Engineer: The target is a DUF86 domain-containing protein from Cytophagales, and the binder is a nanobody.

Target sequence: MKKHLGNEARLRHILEAIDYIQEFSTGKTKKDLYEEPIYRFAIERQLEIIGEAANALSEDLTTKYPADWRKIVAFRNFIVHEYFGVDLELVWDIIANKIQPLQQTVLFILDSEFTG

Starting nanobody: QVQLQESGGGLVQPGSSLRLSCAASGFNFKYRHMHWVRQAPGKGPEWVSIIRGIRGTTNYATSVKGRFSISRDNPSKTLYLQMNSLRPEDSAVYYCARLKNGYDSTGPSAFGLFYRGQGTQVTVSS

The predicted pose of the binder on its target:
């Protein structure tokens, strides 16, 4: 079993995507998410990146550091459909309430596993 | 444990340059946003600059923009502040700072939100 191979890179990708989400969301409201397609598409892309990176984390790491990993992996499912809307209430909840706790978890893992 | 140690301060004339350094340890430096904060005698803390941990982007307080440059060297875990065109109003103790983990401090001051070092004194006088 390949321990930690690629885990730091995947955690870094999560952090970078969170950083973009926080930057893009500065000065924004929920109304902006509904009304600004460019903002909405940028957020959804970053959530997809987070979900894919989380999905690629090793089972050993996700077992050692409990979080709602299944829900985080599901972030990759927020894509724009021509025929279906994205659940923007859920997307806003993620931006407002879930991104900061995830950031702190990832930083804690990095401090614990990858100092140096 | 988080440790931050500033150096490079001194007494200089107006218009001079100084470069401050901050040695960091006890955390994953390269992923953390790092800040400079300063405090003049009898005044509250003033935020000076940030450099982001992931993307390396920077921002500055209006009072120093164009004159100061923040940088970092992740392998040596060192934060820098290049201060050019120094003015008497830049005189302060300068602190290297990192925000505490995810929960904002309930403390009464901006320093309650940061880990910081002991500071380094910069004095600009003719």
């Amino acid at each position: 079993m390949k321990k930690h191979l690629g885990n730091e890179a995947r955690l870094r990708h999560i952090l970078e995507a969170i950083d973009y989400i926080q930057e893009f969301s500065t000065g924004k409201t929920k109304k902006d998410l509904y009304e600004e397609p460019i903002y909405r598409f940028a957020i959804e892309r970053q959530l997809e990146i987070i979900g894919e990176a989380a999905n690629a984390l090793s089972e050993d790491l996700t077992t050692k550091y409990p979080a709602d990993w299944r829900k985080i992996v599901a972030f990759r499912n927020f894509i724009v459909h021509e025929y279906f809307g994205v659940d923007l209430e859920l997307v806003w909840d993620i931006i407002a309430n879930k991104i900061q706790p995830l950031q702190q978890t990832v930083l804690f893992i990095l401090d614990s596993e990858f100092t140096g | 444990q988080v440790q931050l140690q500033e150096s490079g301060g001194g007494l200089v004339q107006p218009g001079s340059s100084l470069r401050l350094s901050c040695a960091a340890s006890g955390f994953n430096f390269k992923y953390r946003h790092m800040h400079w904060v300063r405090q003049a005698p009898g005044k509250g803390p003033e935020w000076v600059s940030i450099i982001r941990g992931i993307r390396g982007t920077t921002n500055y307080a209006t009072s120093v923009k164009g004159r100061f440059s923040i940088s970092r060297d992740n392998p040596s875990k060192t934060l820098y502040l290049q201060m050019n065109s120094l003015r008497p109003e830049d005189s302060a103790v300068y602190y290297c700072a990192r925000l505490k983990n995810g929960y904002d401090s309930t403390g009464p001051s901006a320093f309650g939100l940061f880990y910081r070092g002991q500071g380094t004194q910069v004095t600009v006088s003719s």

Where is the site?

Analyst: On a mostly helical surface, where the target's Leu15, Leu107 and Leu110 lie among acidic residues such as Glu8, Asp19 and Asp111. Numbering is sequential along each chain, with no antibody scheme. All structures and effects on binding here are computed predictions, not measurements.

Engineer: The binder's Tyr31, in CDR1, hydrogen-bonds to target Glu8 and rests against Glu8, Arg12, Leu15 and Leu110. Would Y31M be a step backward?

Analyst: Yes, predicted binding worsens. The mutant can't be placed reliably on the target. Methionine keeps some hydrophobic character, but probably can't replace the ring and its hydroxyl.

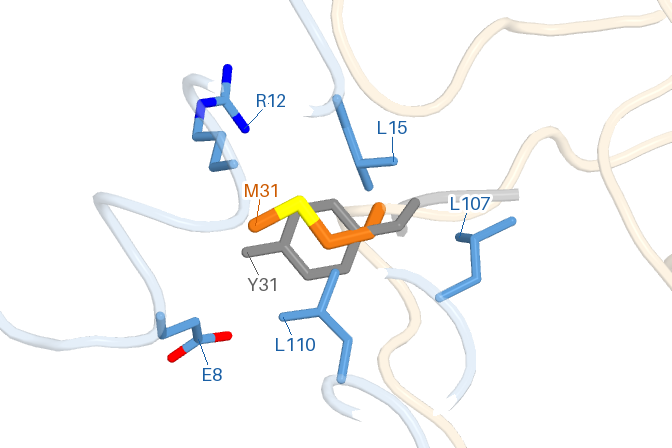
Y31M near target Glu8, Arg12, Leu15 and Leu110, with the old side chain gray, the new one orange and target residues blue. Here and below, any dashes link polar atoms that lie close in one sampled model; the text counts only contacts that most of the models share.

Engineer: In CDR3, the backbone of Gly102 hydrogen-bonds to target Gln104. Imagine a mutant differing only by G102S. How would its affinity compare?

Analyst: It's predicted to be lower than that of the reference, the best design so far. No dependable complex emerges. Perhaps the loop needs glycine's flexibility, or lacks room for a side chain.

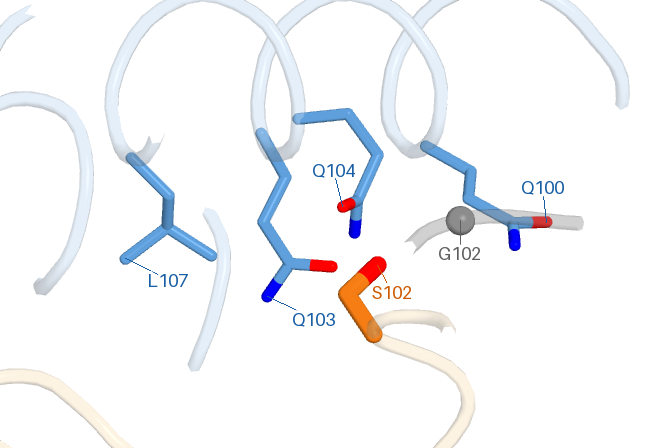
G102S laid onto the earlier design's pose, near target Gln100, Gln103, Gln104 and Leu107.

Engineer: Its neighbour Asn101 only grazes target Gln104. Is binding lost with N101G?

Analyst: No, it's preserved in the prediction, and the reference stays. Glycine grazes the same residue, while binder Tyr103 gains packing on target Phe108 and binder Tyr31 loses its packing on Glu8. The asparagine side chain seems dispensable here.

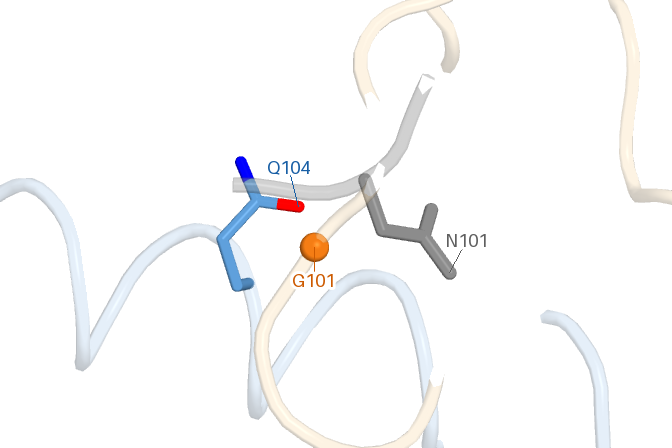
N101G beside target Gln104.

Engineer: In CDR1, Asn28 hydrogen-bonds to the backbone of target Leu110 and Phe114, and through its own backbone to Asp111. Tyr31 covers the patch around target Leu15. Rate N28R with Y31W: helps, hurts, or neutral?

Analyst: Hurts, as modelled, and the binding geometry is uncertain. Both replacements are larger and may not fit, but neither can be blamed alone.

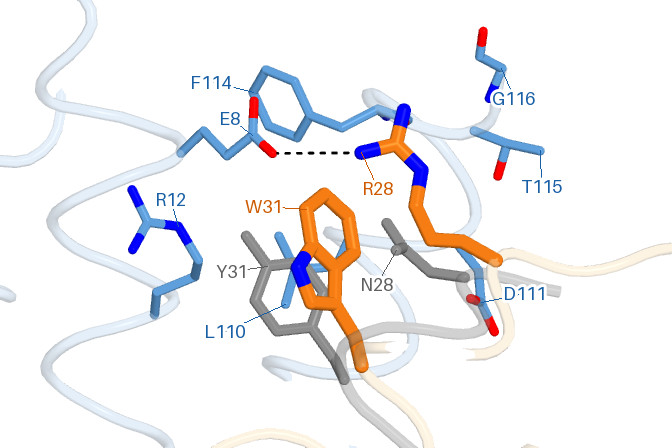
N28R and Y31W near target Glu8, Arg12, Leu110, Asp111 and Phe114.

Engineer: Ile54, in CDR2, lies against target Leu15 and Glu16. Should I expect I54N to boost binding?

Analyst: No, expect a decline. The new contacts are unclear, but a polar amide is probably a poor partner for leucine.

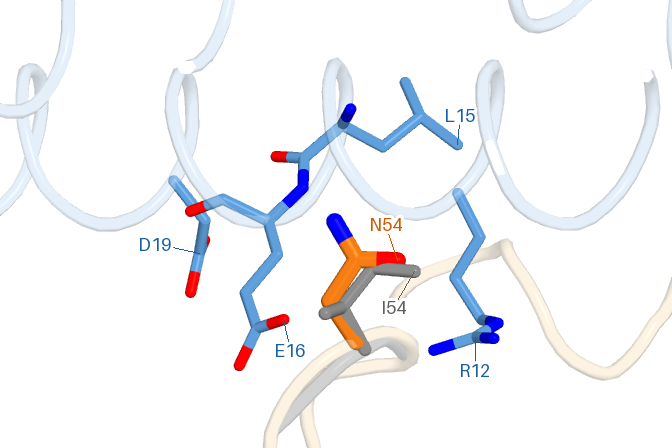
I54N laid onto the earlier design's pose, near target Arg12, Leu15, Glu16 and Asp19.

Engineer: Back to binder Tyr31, with its bond to target Glu8 and its packing on the leucines. Would Y31L set the binder back?

Analyst: Yes, computed binding worsens, with no trustworthy placement. Since leucine and methionine both fall short, hydrophobicity alone appears insufficient. Whether the ring or the hydroxyl matters more remains open.

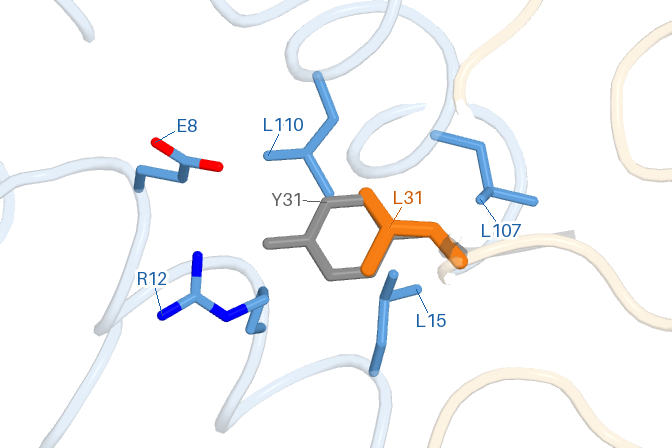
Y31L near target Glu8, Arg12, Leu15 and Leu110.

Engineer: Suppose the only edit is I54V, shortening the side chain that meets target Leu15 and Glu16. How does affinity compare?

Analyst: Predicted affinity is roughly unchanged, so the reference keeps isoleucine. Valine holds the same contacts, and binder Asn101 settles against target Gln104. Unlike asparagine, valine is nonpolar, which is likely what counts.

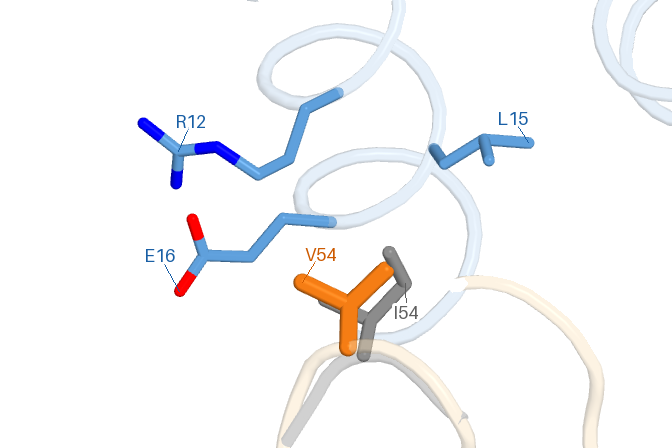
I54V near target Arg12, Leu15 and Glu16.

Engineer: Arg32 in CDR1 leans on target Leu107 and forms a salt bridge with Asp111. Arg52 in CDR2 packs and pairs with target Asp19. Is binding lost with R32N plus R52Y?

Analyst: Yes, modelled binding declines, and the complex is poorly defined. Removing positive charges that face acidic residues is a plausible cause, though the edits can't be separated.

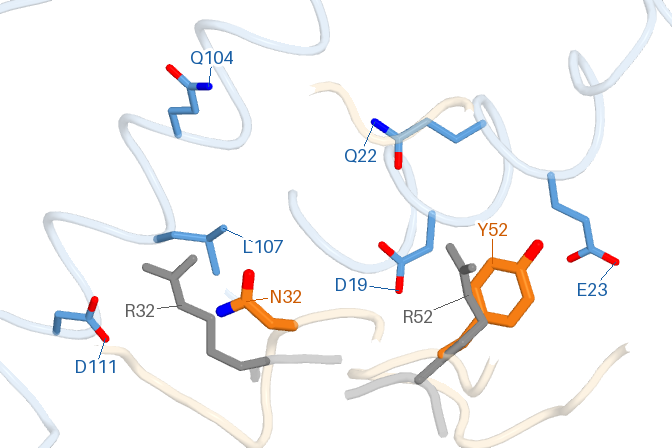
R32N and R52Y near target Asp19, Gln22, Leu107 and Asp111.

Engineer: Phe27 in CDR1 just brushes target Asp111, and binder Arg52 has that salt bridge to Asp19. How do you rate F27L with R52L?

Analyst: It hurts predicted binding, leaving no clear docking arrangement. Both mutants that replace Arg52 fare worse, but each carries another edit, and Phe27 might support its loop's shape.

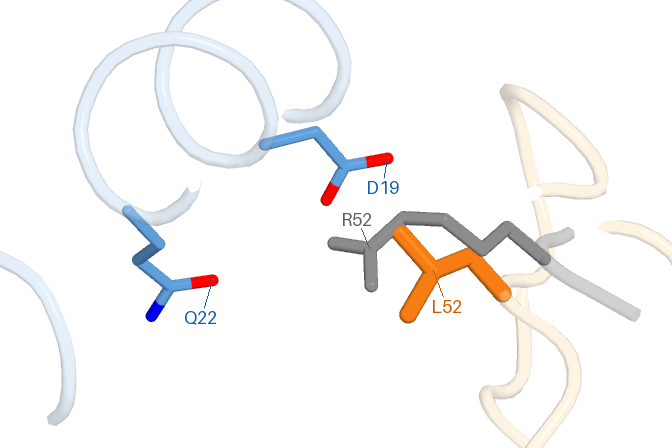
R52L near target Asp19 and Gln22.

Engineer: The binder's Asp104, in CDR3, has no stable contact with the target. Should D104N boost binding?

Analyst: Yes, a boost is predicted, and this mutant becomes the reference. Asn104 hydrogen-bonds to target Gln22, although binder Arg55 loses its packing on Asp19. The neutral amide may help both through that bond and by removing a negative charge near an acidic surface.

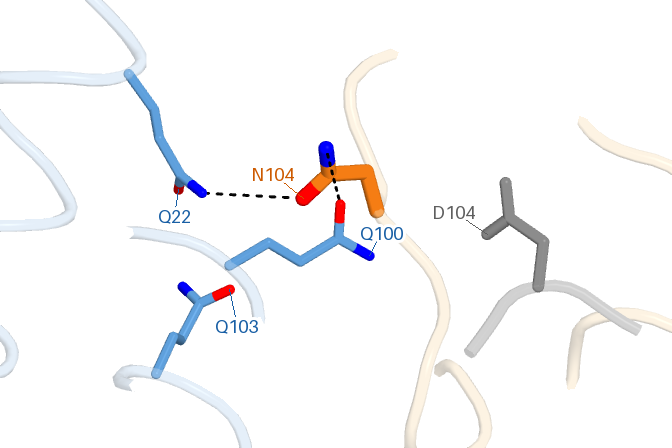
D104N, with the old binder laid onto the new pose, near target Gln22, Gln100 and Gln103.

Engineer: Arg55, in CDR2, forms salt bridges with target Asp19 and Glu23 and lies against Tyr20. Would R55K be a step backward?

Analyst: Yes, binding is predicted to worsen, and the mutant's position is unresolved. Lysine keeps the charge, so arginine's broad, flat guanidinium group is probably needed to span the acids.

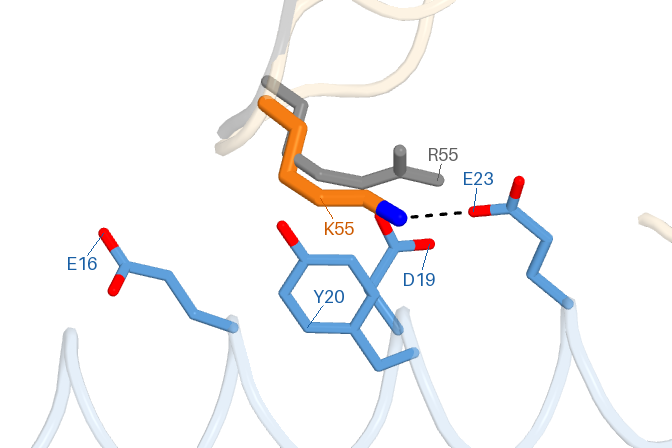
R55K near target Glu16, Asp19, Tyr20 and Glu23.

Engineer: Tyr103, in CDR3, makes only glancing contact with target Gln100 and Gln104. Picture the reference with just Y103G. How does affinity compare?

Analyst: Predicted affinity is higher, and the edit is carried forward. The backbone of Gly103 hydrogen-bonds to target Gln103, while binder Gly102 loses its bond to target Gln104. Shedding a bulky, little-used ring may let the loop settle more comfortably.

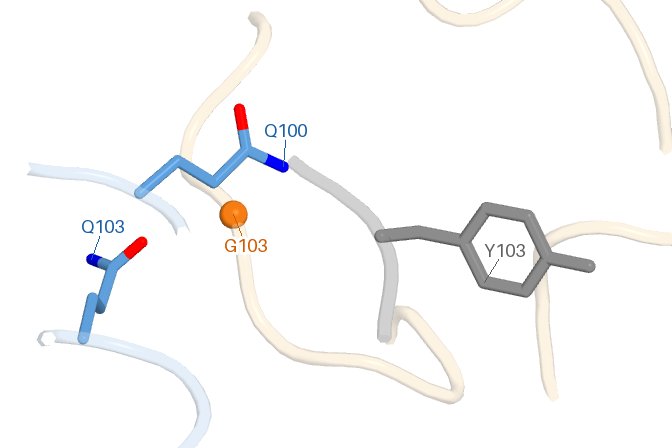
Y103G, with the old binder laid onto the new pose, near target Gln100 and Gln103.

Engineer: Neither Gly53 in CDR2 nor Thr106 in CDR3 touches the target consistently. Is binding lost with G53S plus T106Y?

Analyst: No, the prediction is a gain, and both join the reference. Neither new residue makes a lasting contact, so the interface doesn't explain the result or show which edit matters.

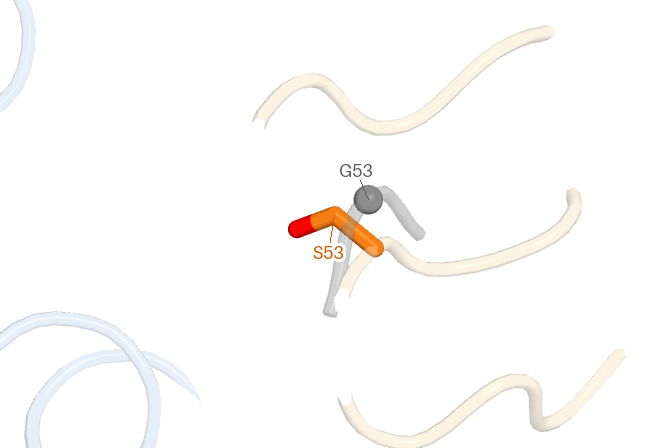
G53S, with no target residue close enough to draw.

Engineer: Binder Ile54 now rests on target Arg12, Leu15 and Glu16. Binder Arg55 lies against Glu16, Asp19 and Tyr20 and bridges to Asp19 and Glu23. Does I54R with R55S help, hurt or do neither?

Analyst: It hurts predicted binding badly, and no credible complex forms. The pair puts a charge on a nonpolar patch beside target Arg12 and removes the salt-bridging side chain. Either or both could be responsible.

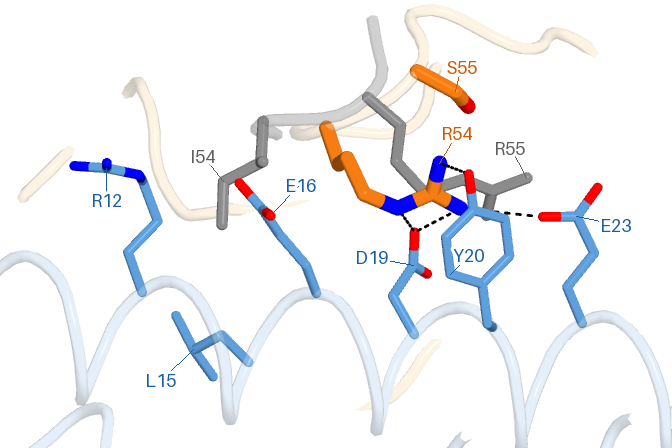
I54R and R55S near target Arg12, Leu15, Glu16, Asp19, Tyr20 and Glu23.

Engineer: Leu99 and Ala110, in CDR3, have no regular target partner. Should I expect a boost from L99E with A110V?

Analyst: No, expect about the same binding. Neither replacement engages the target steadily, which may be why, and the reference stands.

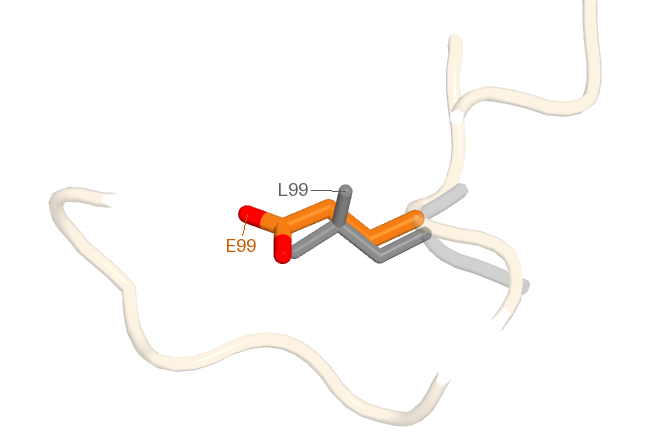
L99E, with no target residue near enough to show.

Engineer: Binder Arg32 still meets target Leu107 and pairs with Asp111, while the binder's Ala110 and Phe114, in CDR3, lack stable target contacts. Would R32H, A110V and F114A together be a step backward?

Analyst: No, a predicted step forward, giving a new reference. His32 packs against target Leu107 and Asp111 and hydrogen-bonds to the latter, while Val110 and Ala114 stay unengaged. Binder Asn28 gains packing on Asp111, and binder Asn104 on Gln22. Target Asp19 loses its salt bridge with Arg52 and its packing with Arg55. The compact histidine might allow a closer fit, but no edit earns the credit alone.

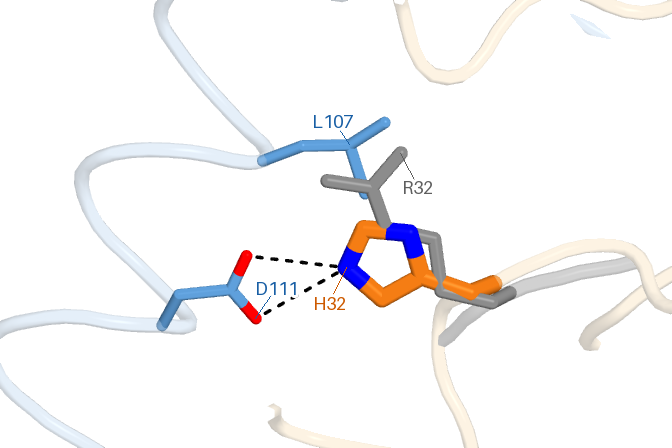
R32H beside target Leu107 and Asp111.

Engineer: Now imagine H32R with Y106T, reverting the histidine on target Leu107 and Asp111 and a CDR3 tyrosine with no steady partner. How would affinity compare?

Analyst: It's computed to be comparable, so the reference stays. Arg32 keeps Leu107 and restores the salt bridge to Asp111. Binder His33 and Arg55 gain packing on target Asp19, and binder Asn104 bonds to its backbone. Binder Asn28 and Asn101 lose packing on target Asp111 and Gln104, respectively. Unless the reversions offset each other, neither His32 nor Tyr106 seems essential to the earlier gains.

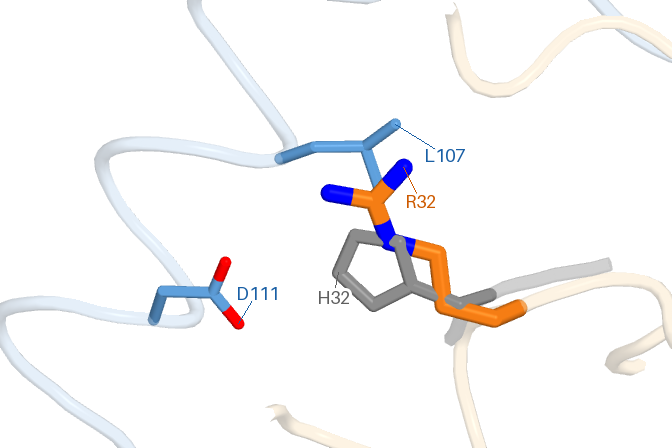
H32R beside target Leu107 and Asp111.

Engineer: Which design is best overall?

Analyst: The one carrying R32H, G53S, Y103G, D104N, T106Y, A110V and F114A. It's predicted to bind far better than the start, with a confidently modelled interface.

Final sequence: QVQLQESGGGLVQPGSSLRLSCAASGFNFKYHHMHWVRQAPGKGPEWVSIIRSIRGTTNYATSVKGRFSISRDNPSKTLYLQMNSLRPEDSAVYYCARLKNGGNSYGPSVFGLAYRGQGTQVTVSS

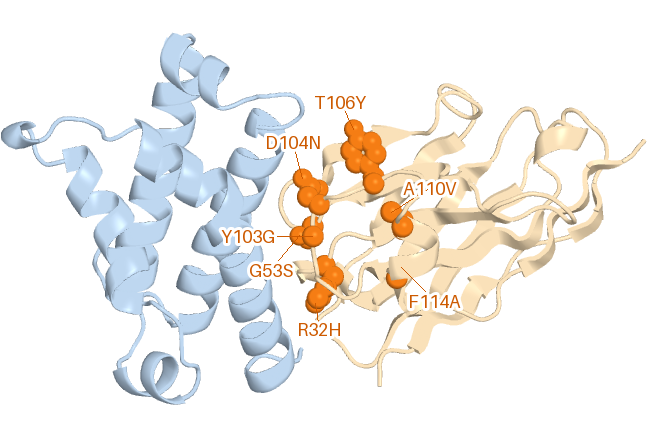
The whole final complex, with the target pale blue, the binder pale orange and side chains that differ from the start as orange spheres.

Engineer: What does this target want from a binder?

Analyst: In CDR1, the predictions favor tyrosine at 31, bonding to target Glu8 and covering Arg12, Leu15 and Leu110. Around it, binder Asn28 bonds to the target's backbone and Lys30 pairs with Glu8, though neither is tested alone. Position 32 accepts histidine or arginine against target Leu107 and Asp111.

In CDR2, they favor isoleucine or valine at 54 against target Leu15, and arginine at 55 for target Asp19 and Glu23. In CDR3, they favor glycines at 102 and 103 and a neutral amide at 104. In the final model, the backbones of binder Asn101 and Gly102 bond to target Gln100 and Gln103, respectively, while Asn104 bonds to target Asp19 and rests on Gln22.

They argue against methionine or leucine at 31, a polar residue at 54, even lysine at 55, serine at 102 and an acid at 104. Replacing binder Arg52 calls for caution too, although that evidence comes from paired edits and its salt bridge is absent from the final model.